Interviewer: The starting design is an antibody Fv against a RidA family protein.

Its sequences are: VH: QVQLQESGAGLVKPSETLSLTCGVAGGYIRIDWWSWIRQPPGKGLEWIGEILYKEYTYYNPSLKSRVTISVDTSKSQFSLKLSSVTAADTAVYYCARVDFTSGRGFAFDYWGQGTLVTVSS VL: DIQMTQSPSILSASVGDRVTITCRASQSVRHGLAWYQQKPGKAPTLVIYDATHLFSGVPSRFSGTESGTEFTLTISSLQPDDFATYYCQQYVSFPYTFGQGTKLEIK

The target sequence is: MTDAIISSRAPAPVGPYPHARRAGQLLFLSGIGPRQAGSSEIPGVELDERGEVVSYDFALQCHAVFRNIKAVLAEAGTSWNRIVDVTVFLTDMKKDFATFNRIYAEYFTEHQPCRTTVEVNRLPTPIAIELKVIATIE

This is the structural model for those sequences.
């Protein structure tokens, strides 16, 4: 028996972990980034020949992360309104926090989970944002 | 209330490009997902592809080489282009919505009225 | 691709009958299945989402069940307005796929 959740509509993990795991009434999502499902492409990023970020569209990446989270929640049989906790990892808080907060409000108009936002030096792929999400299941 | 309406040419010649627009009324293009679905006369439904918000697209692999879906948020419209059409592309074309934040997964809660596109010389 | 197979293709019934339409998925779609009703010349309309949940405004005589890869749509007491074609659709894996349809006709 497995409590692991894998969605074909979410980007493949870059390591040995599922998109989410059930533990009792809780669903723990892995860190979800903006990469497109079925692809190595990261929307809204320009990389140089060494794979370093030249420029990025933060808003596009932010929307892509939320899309990927919905795909994992749907695969797990739960919904957006069941999210109870969100941890946000940004690579540039000063540049991107206001934009993040504005877009976030569009997705959490009526239902507002707990939230923590931190700046990190780097994420596993050349992305500007990643989210860690906990939801309830049934 | 979201209302969807398809528009475009009802007759397209073989080998040309089918082009349709879906207008979104009673609201605006937001974070919801937008799909095109088609139904050949007297036949079942086939999902063509989807676009999320602005530019994320996923296409049915059977059509991927010929299909483009795009959105114009300033006009509250999204569109379908299907190139190199044949008689097999004759169908009623529908646009449809997935409400992003709903607990309804990816079910289509609102559909346009549909528009018949005939591919004929 | 996940194939959705509906049965029967045509179902003849009378007003007041209890009818059941079946949809079978070629592999697991869990609860990621919808049922749509389509009347002639009209767009499909959502009836059931997530296999068992009634969409808002749909009469309570409609219900859905899930058992493994088999899904049913039941109308407990058929009304004149219910004569239509019904489609199941999975939305778990790309491409999204529909069953071939079940036409529910007046007997």
């Amino acid at each position: 028996m497995t409590d692991a959740i894998i969605s074909s509509r979410a980007p493949a993990p870059v390591g040995p972990y599922p998109h989410a795991r059930r533990a009792g009434q809780l669903l723990f999502l892995s860190g979800i980034g903006p990469r497109q499902a079925g692809s190595s492409e990261i929307p809204g990023v320009e990389l140089d020949e060494r794979g370093e970020v030249v420029s990025y569209d933060f808003a596009l990446q932010c929307h892509a992360v939320f899309r990927n989270i919905k795909a994992v929640l749907a695969e797990a049989g739960t919904s957006w309104n069941r999210i109870v906790d969100v941890t946000v990892f940004l690579t540039d808080m000063k540049k991107d926090f206001a934009t993040f907060n504005r877009i976030y409000a569009e997705y959490f108009t009526e239902h507002q989970p707990c939230r923590t936002t931190v700046e990190v030096n780097r994420l596993p792929t050349p992305i500007a944002i990643e989210l860690k999400v906990i939801a309830t299941i049934e | 209330q979201v209302q969807l309406q398809e528009s475009g040419a009802g007759l397209v010649k073989p080998s040309e490009t089918l082009s349709l627009t879906c207008g979104v009324a009673g609201g605006y293009i937001r974070i919801d997902w937008w799909s095109w679905i088609r139904q050949p006369p007297g036949k079942g439904l086939e999902w063509i592809g989807e676009i999320l918000y602005k530019e994320y697209t996923y296409y049915n692999p059977s059509l991927k080489s010929r299909v483009t879906i795009s959105v114009d948020t300033s006009k509250s419209q999204f569109s379908l282009k299907l190139s190199s059409v044949t008689a097999a592309d004759t169908a009623v074309y529908y646009c449809a919505r997935v409400d992003f934040t709903s607990g309804r997964g990816f079910a289509f809660d609102y559909w346009g009225q549909g528009t018949l596109v005939t591919v004929s010389s | 691709d996940i194939q959705m197979t509906q049965s029967p293709s045509i179902l003849s019934a009378s007003v007041g009958d209890r009818v059941t339409i079946t949809c079978r998925a070629s592999q697991s779609v869990r609860h990621g299945l919808a049922w749509y009703q389509q009347k002639p010349g009209k767009a499909p309309t959502l009836v059931i989402y997530d296999a068992t949940h009634l969409f808002s405004g749909v009469p309570s005589r409609f219900s859905g069940t899930e058992s493994g890869t088999e899904f049913t749509l039941t109308i407990s007491s058929l009304q004149p307005d219910d004569f239509a074609t019904y489609y199941c659709q999975q939305y778990v894996s790309f491409p999204y796929t529909f069953g071939q349809g079940t036409k529910l006709e007046i007997k």

How does the antibody sit?

Designer: Structures and binding changes alike are computed here, not measured. Antibody residues carry H: or L: for the heavy or light chain, target residues have no prefix, and numbering is sequential along each chain.

The heavy chain lies across the helix bearing H63, R67 and K70, where H:E50 forms a salt bridge with R67. It also reaches W80, Y107 and the loop at Q36 and A37. The light chain meets loop residues R9 and G77.

Interviewer: What does L:F94Y do?

Designer: L:F94, in CDR-L3, rests against R9. Adding a hydroxyl is predicted to be harmful, so the start remains the current lead. This candidate's pose is too uncertain to explain why.

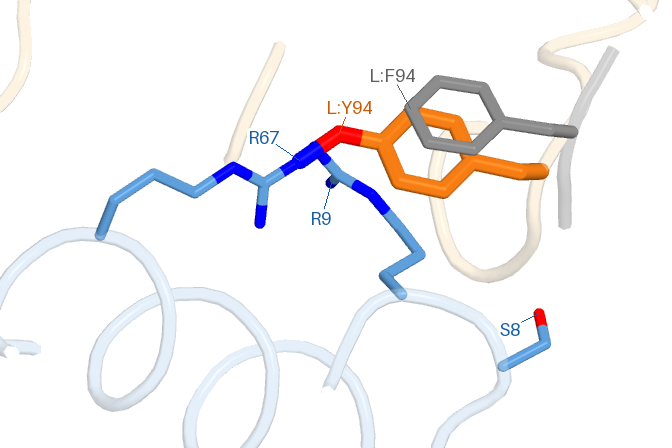
L:F94Y is shown near S8, R9 and R67, with the old side chain gray, the new one orange and target residues blue. In every panel, a dashed line is a polar contact in that particular model; a bond that most other predictions lack is treated as absent in the text.

Interviewer: H:F106, in CDR-H3, lies against R9, K70 and A71. What about H:F106G?

Designer: Predicted binding is greatly reduced, and phenylalanine stays. No reliable pose emerges, but removing the ring plausibly leaves a gap between the target's loop and helix.

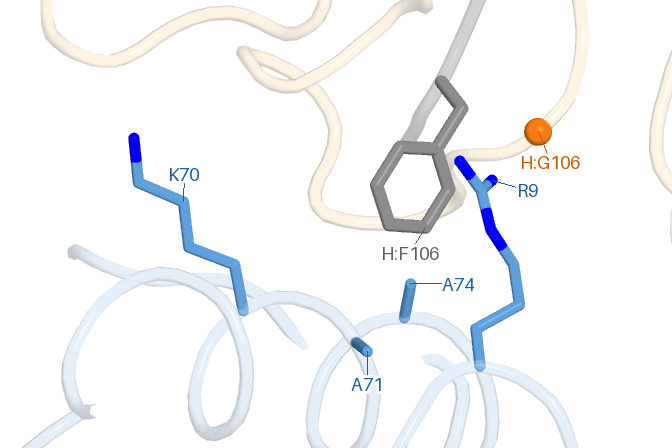
H:F106G is shown with R9, K70, A71 and A74.

Interviewer: And L:G32L, in CDR-L1?

Designer: The glycine has no consistent contact with the target. The mutation is predicted to be helpful, and this candidate becomes the current lead. Leucine settles against A74 and E75, probably covering helix surface that glycine cannot reach.

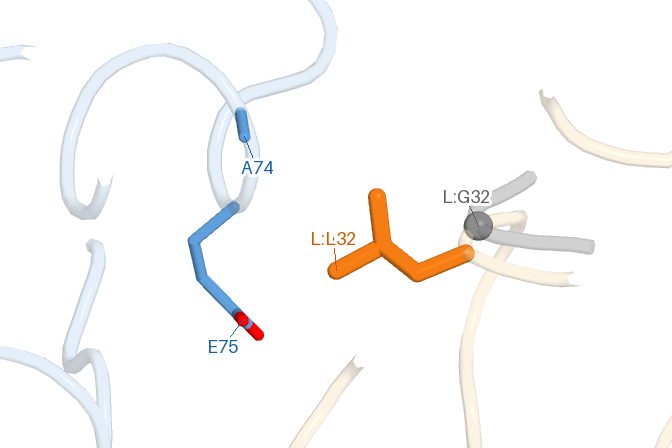
L:G32L is shown with A74 and E75.

Interviewer: How does H:F100G fare?

Designer: This CDR-H3 ring contacts F66, R67, K70, W80 and Y107, and the residue has a backbone hydrogen bond with K70. Predicted binding is essentially unchanged, and the current lead stands. Glycine only grazes K70 and W80, but backbone hydrogen bonds appear from H:R30 to H63 and from H:D99 to K70, which may compensate.

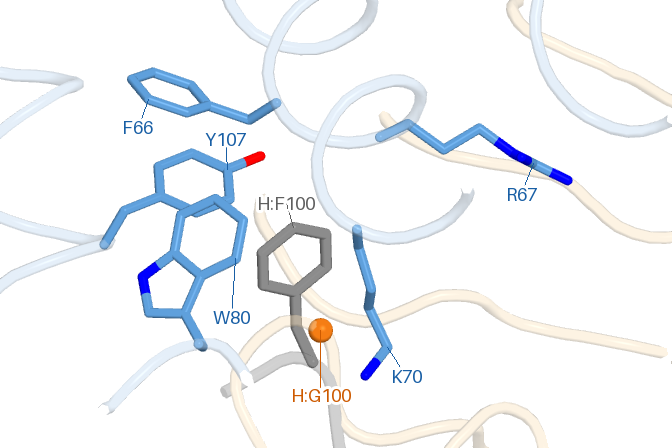
H:F100G is shown with F66, R67, K70, W80 and Y107.

Interviewer: What about H:G103D with H:G105S, in the same loop?

Designer: H:G103 brushes S79, and H:G105 has a backbone hydrogen bond with K70. The pair improves predicted binding, and both join the current lead. Their contacts stay the same and don't explain the gain. Replacing two glycines may steady the loop, though neither mutation can be credited alone.

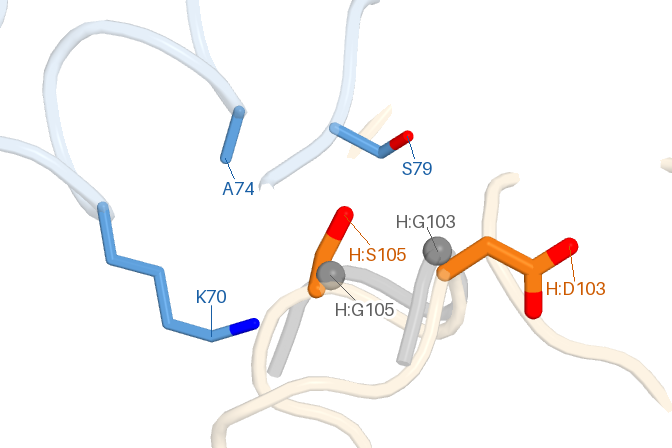
H:G103D and H:G105S are shown with K70, A74 and S79.

Interviewer: Suppose that aspartate, just brushing S79, changes again through H:D103Y?

Designer: That is predicted to be harmful, so aspartate is kept. Tyrosine lies more fully against S79, but H:T101 loses its contact with W80. Accommodating the ring may shift the neighbouring part of the loop.

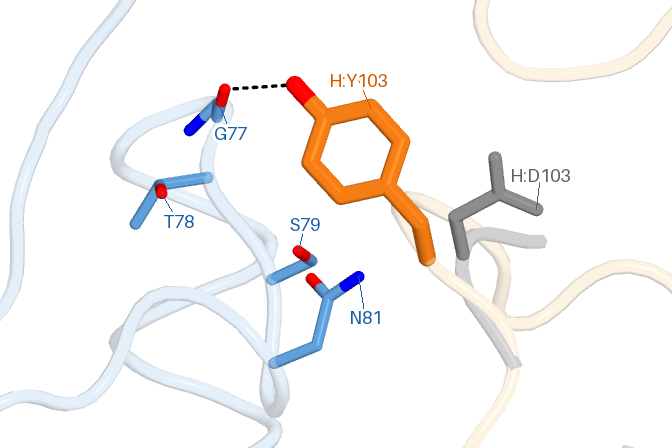
H:D103Y is shown with G77, T78, S79 and N81.

Interviewer: What happens with L:H31D and L:Y91F together?

Designer: In the current lead, L:H31 of CDR-L1 hydrogen bonds to the A74 backbone, while L:Y91 of CDR-L3 skims R9. Predicted binding is sharply reduced, and neither is kept. L:F91 gains a backbone hydrogen bond with R9, as does H:R104 with K70, but L:D31 has no lasting contact and L:F94 comes off R9. Aspartate cannot ordinarily donate a hydrogen bond to a backbone carbonyl and may be repelled by E75, though the two mutations' effects can't be separated.

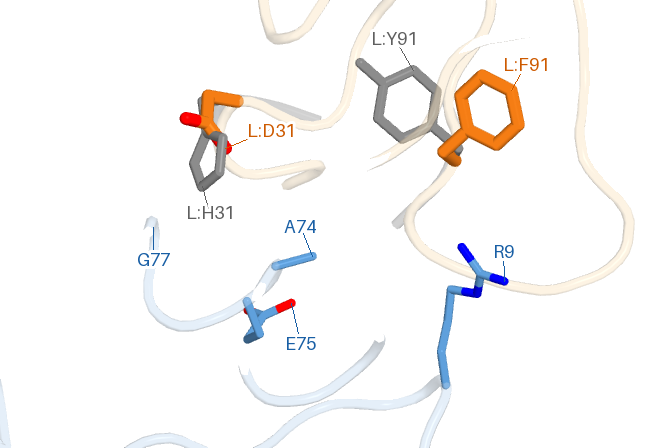
L:H31D and L:Y91F are shown with R9, A74, E75 and G77.

Interviewer: What does H:F100G do now that H:D103 and H:S105 are present?

Designer: The ring starts with the same partners, F66, R67, K70, W80 and Y107. This time its removal reduces predicted binding, so it stays. Glycine hardly reaches K70, although the H:R30 and H:D99 backbone bonds appear again and H:T101 meets Y107. Perhaps a loop with fewer glycines compensates less easily, but the contacts don't settle that.

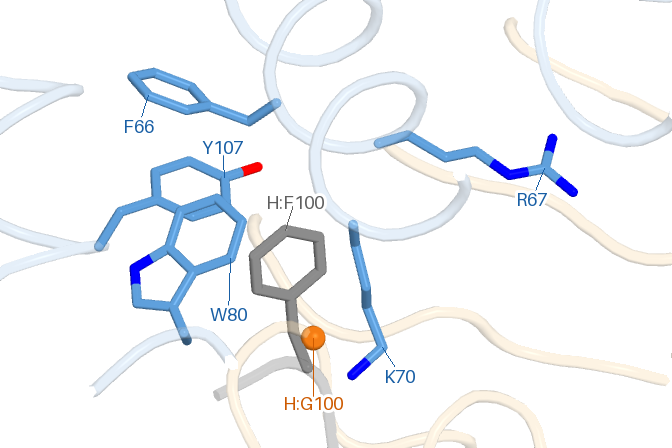
H:F100G is shown with F66, R67, K70, W80 and Y107.

Interviewer: In CDR-H1, H:W33 leans on R67. What about H:W33I?

Designer: Predicted binding is improved, making this the current lead. Isoleucine still meets R67. H:Y58 loses that arginine while H:F106 picks it up, H:T101 reaches Y107, and L:V92 gains a backbone hydrogen bond with R9. The smaller side chain may let the surrounding loops settle closer.

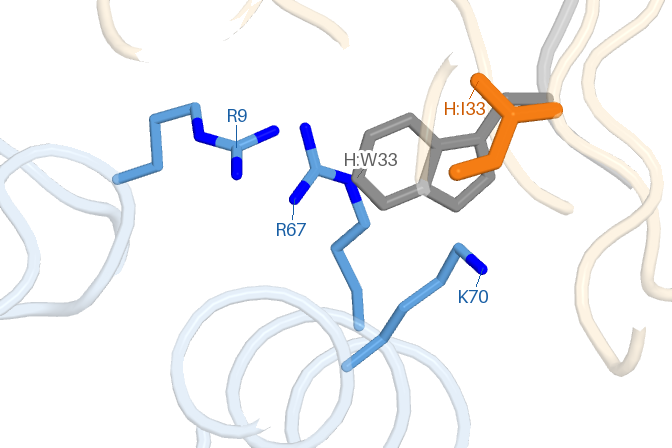
H:W33I is shown with R9, R67 and K70.

Interviewer: And H:Y58K combined with H:F100L?

Designer: H:Y58, in CDR-H2, covers Q36 and A37 and hydrogen bonds to the A37 backbone. H:F100 occupies its patch around F66, W80 and Y107. The combination is predicted to be very harmful and is dropped. Lysine keeps the hydrogen bond but loses the packing against A37, and leucine keeps all of the ring's partners except F66. L:V92 also loses its bond with R9, while new contacts form with K70 and E75. Flat rings may fit these surfaces better, though either mutation could dominate.

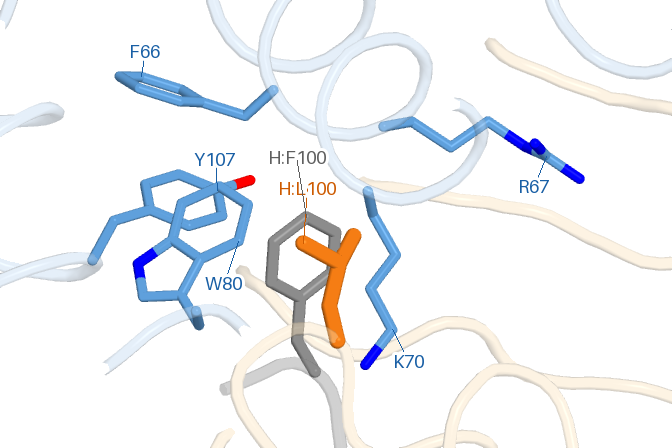
H:F100L is shown with F66, R67, K70, W80 and Y107.

Interviewer: L:V92, in CDR-L3, has backbone hydrogen bonds with S8 and R9. What comes of L:V92H?

Designer: It is predicted to be harmless but brings no clear gain, so valine stays. Histidine keeps those bonds and adds one to E75, while L:S93 bonds to S8. The new bonds may only repay the cost of displacing water.

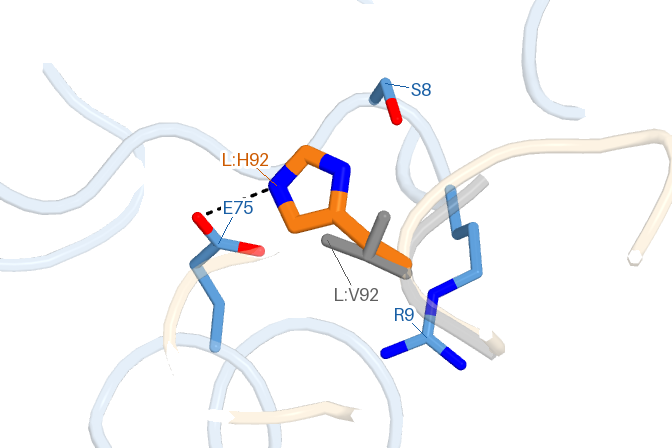
L:V92H is shown with S8, R9 and E75.

Interviewer: How about H:Y56L, in CDR-H2?

Designer: The tyrosine contacts Q36, P43, A64 and R67 and hydrogen bonds to N68. Leucine is predicted to be helpful and enters the current lead. It nestles among P43, L60, H63 and A64, with a backbone hydrogen bond to R67. H:Y58 regains R67 as H:I33 and H:F106 release it, and L:Y91 loses a backbone bond with R9. A compact aliphatic group probably suits this largely nonpolar patch.

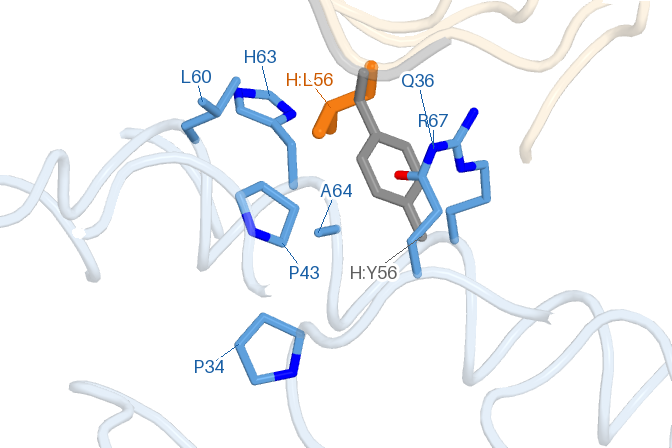
H:Y56L is shown with Q36, P43, L60, H63, A64 and R67.

Interviewer: What do H:Y58L and H:F106P do as a pair?

Designer: H:Y58 now contacts Q36, A37 and R67, and H:F106 contacts R9, K70, A71 and A74. Predicted binding is greatly reduced, so both rings remain. Leucine holds only Q36, and proline makes no stable contact. The salt bridge from H:E50 to R67 and the bond from H:S105 to K70 disappear, although H:Y28 reaches E106. Lost packing and proline's backbone constraint could both contribute.

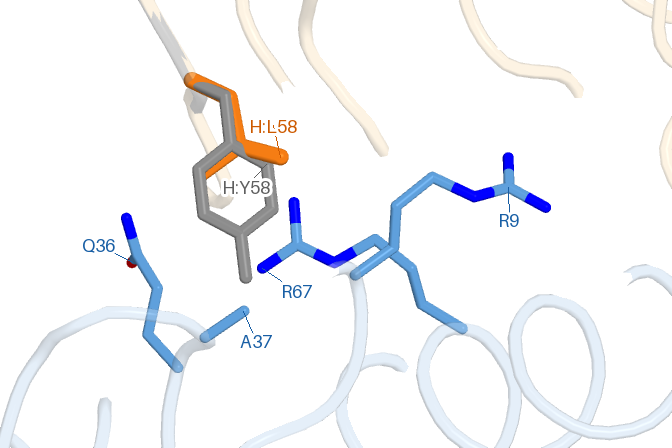
H:Y58L is shown with R9, Q36, A37 and R67.

Interviewer: H:E55, in CDR-H2, rests on L60. And H:E55M?

Designer: That leaves predicted binding about unchanged, and the current lead keeps glutamate. Methionine also rests on L60, suggesting that this contact depends little on charge.

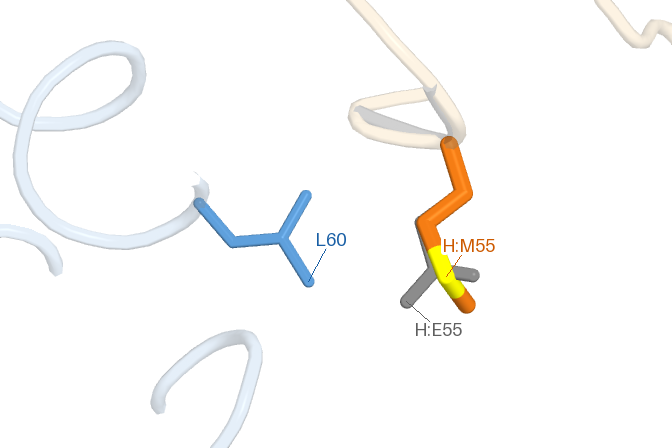
H:E55M is shown with L60.

Interviewer: What about H:Y53Q with H:F100W?

Designer: H:Y53, in CDR-H2, spans A59, L60 and H63, while H:F100 still meets F66, R67, K70, W80 and Y107. Together the mutations are predicted to be harmful, and neither is adopted. Glutamine retains only H63. Tryptophan keeps phenylalanine's partners, but H:T101 loses W80 and Y107. The cause could be thinner coverage of the helix, crowding by the larger ring, or both.

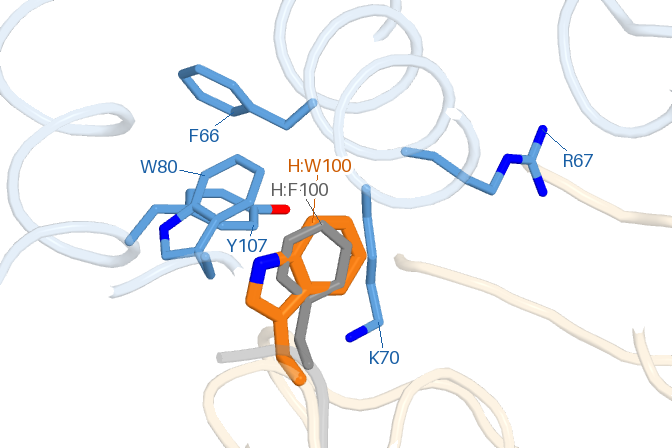
H:F100W is shown with F66, R67, K70, W80 and Y107.

Interviewer: And H:F106W, where the ring touches R9, K70, A71 and A74?

Designer: The exchange is predicted to be harmless, without displacing the current lead. Tryptophan has the same partners, while L:L32 regains E75 and L:Y91 its backbone bond with R9. Either aromatic ring seems sufficient to fill this space.

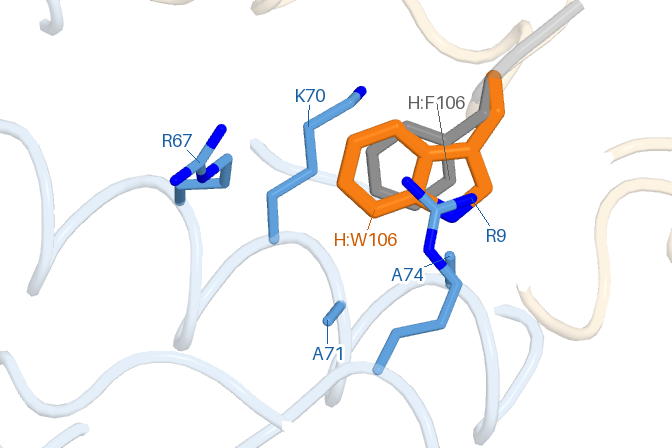
H:F106W is shown with R9, R67, K70, A71 and A74.

Interviewer: Which candidate comes out best overall?

Designer: The one carrying L:G32L, H:G103D, H:G105S, H:W33I and H:Y56L. Its predicted binding is greatly improved over the start, and its interface is modelled with confidence.

Its sequences are: VH: QVQLQESGAGLVKPSETLSLTCGVAGGYIRIDIWSWIRQPPGKGLEWIGEILYKELTYYNPSLKSRVTISVDTSKSQFSLKLSSVTAADTAVYYCARVDFTSDRSFAFDYWGQGTLVTVSS VL: DIQMTQSPSILSASVGDRVTITCRASQSVRHLLAWYQQKPGKAPTLVIYDATHLFSGVPSRFSGTESGTEFTLTISSLQPDDFATYYCQQYVSFPYTFGQGTKLEIK

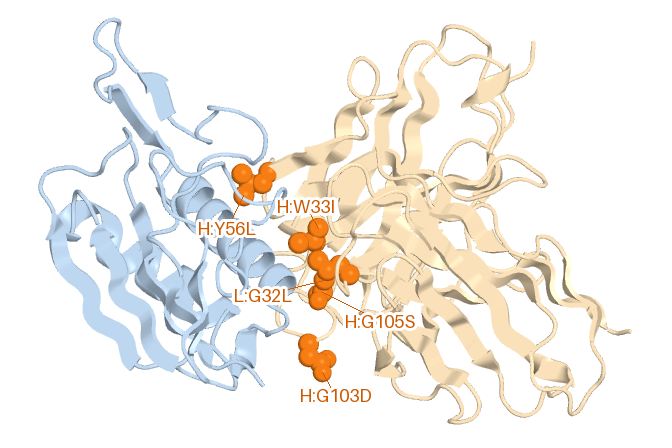
The final complex is shown with the target pale blue, the binder pale orange and side chains that differ from the start as orange spheres.

Interviewer: So what does this target want from a binder?

Designer: The predictions favor well-sized hydrophobic side chains along the helix from A59 to E75. That means leucine at H:56 near L60 and A64, leucine at L:32 against A74, and isoleucine over tryptophan at H:33. They favor an aromatic ring at H:106, and phenylalanine at H:100 once the loop carries the preferred H:D103 and H:S105 pair.

Around that core, the best model has salt bridges from H:E50 to R67, H:K54 to D57, H:R30 to E106 and L:R30 to E75, while L:F94 and L:Y96 hold R9. H:Y53, H:Y58 and L:H31 look worth keeping, though that evidence comes only from paired mutations.

The predictions argue against removing the H:106 ring or placing tyrosine at L:94 or H:103. Extra contacts alone, as with L:V92H, need not improve predicted binding, and a mutation that looks harmless in one version of a loop can be harmful in another.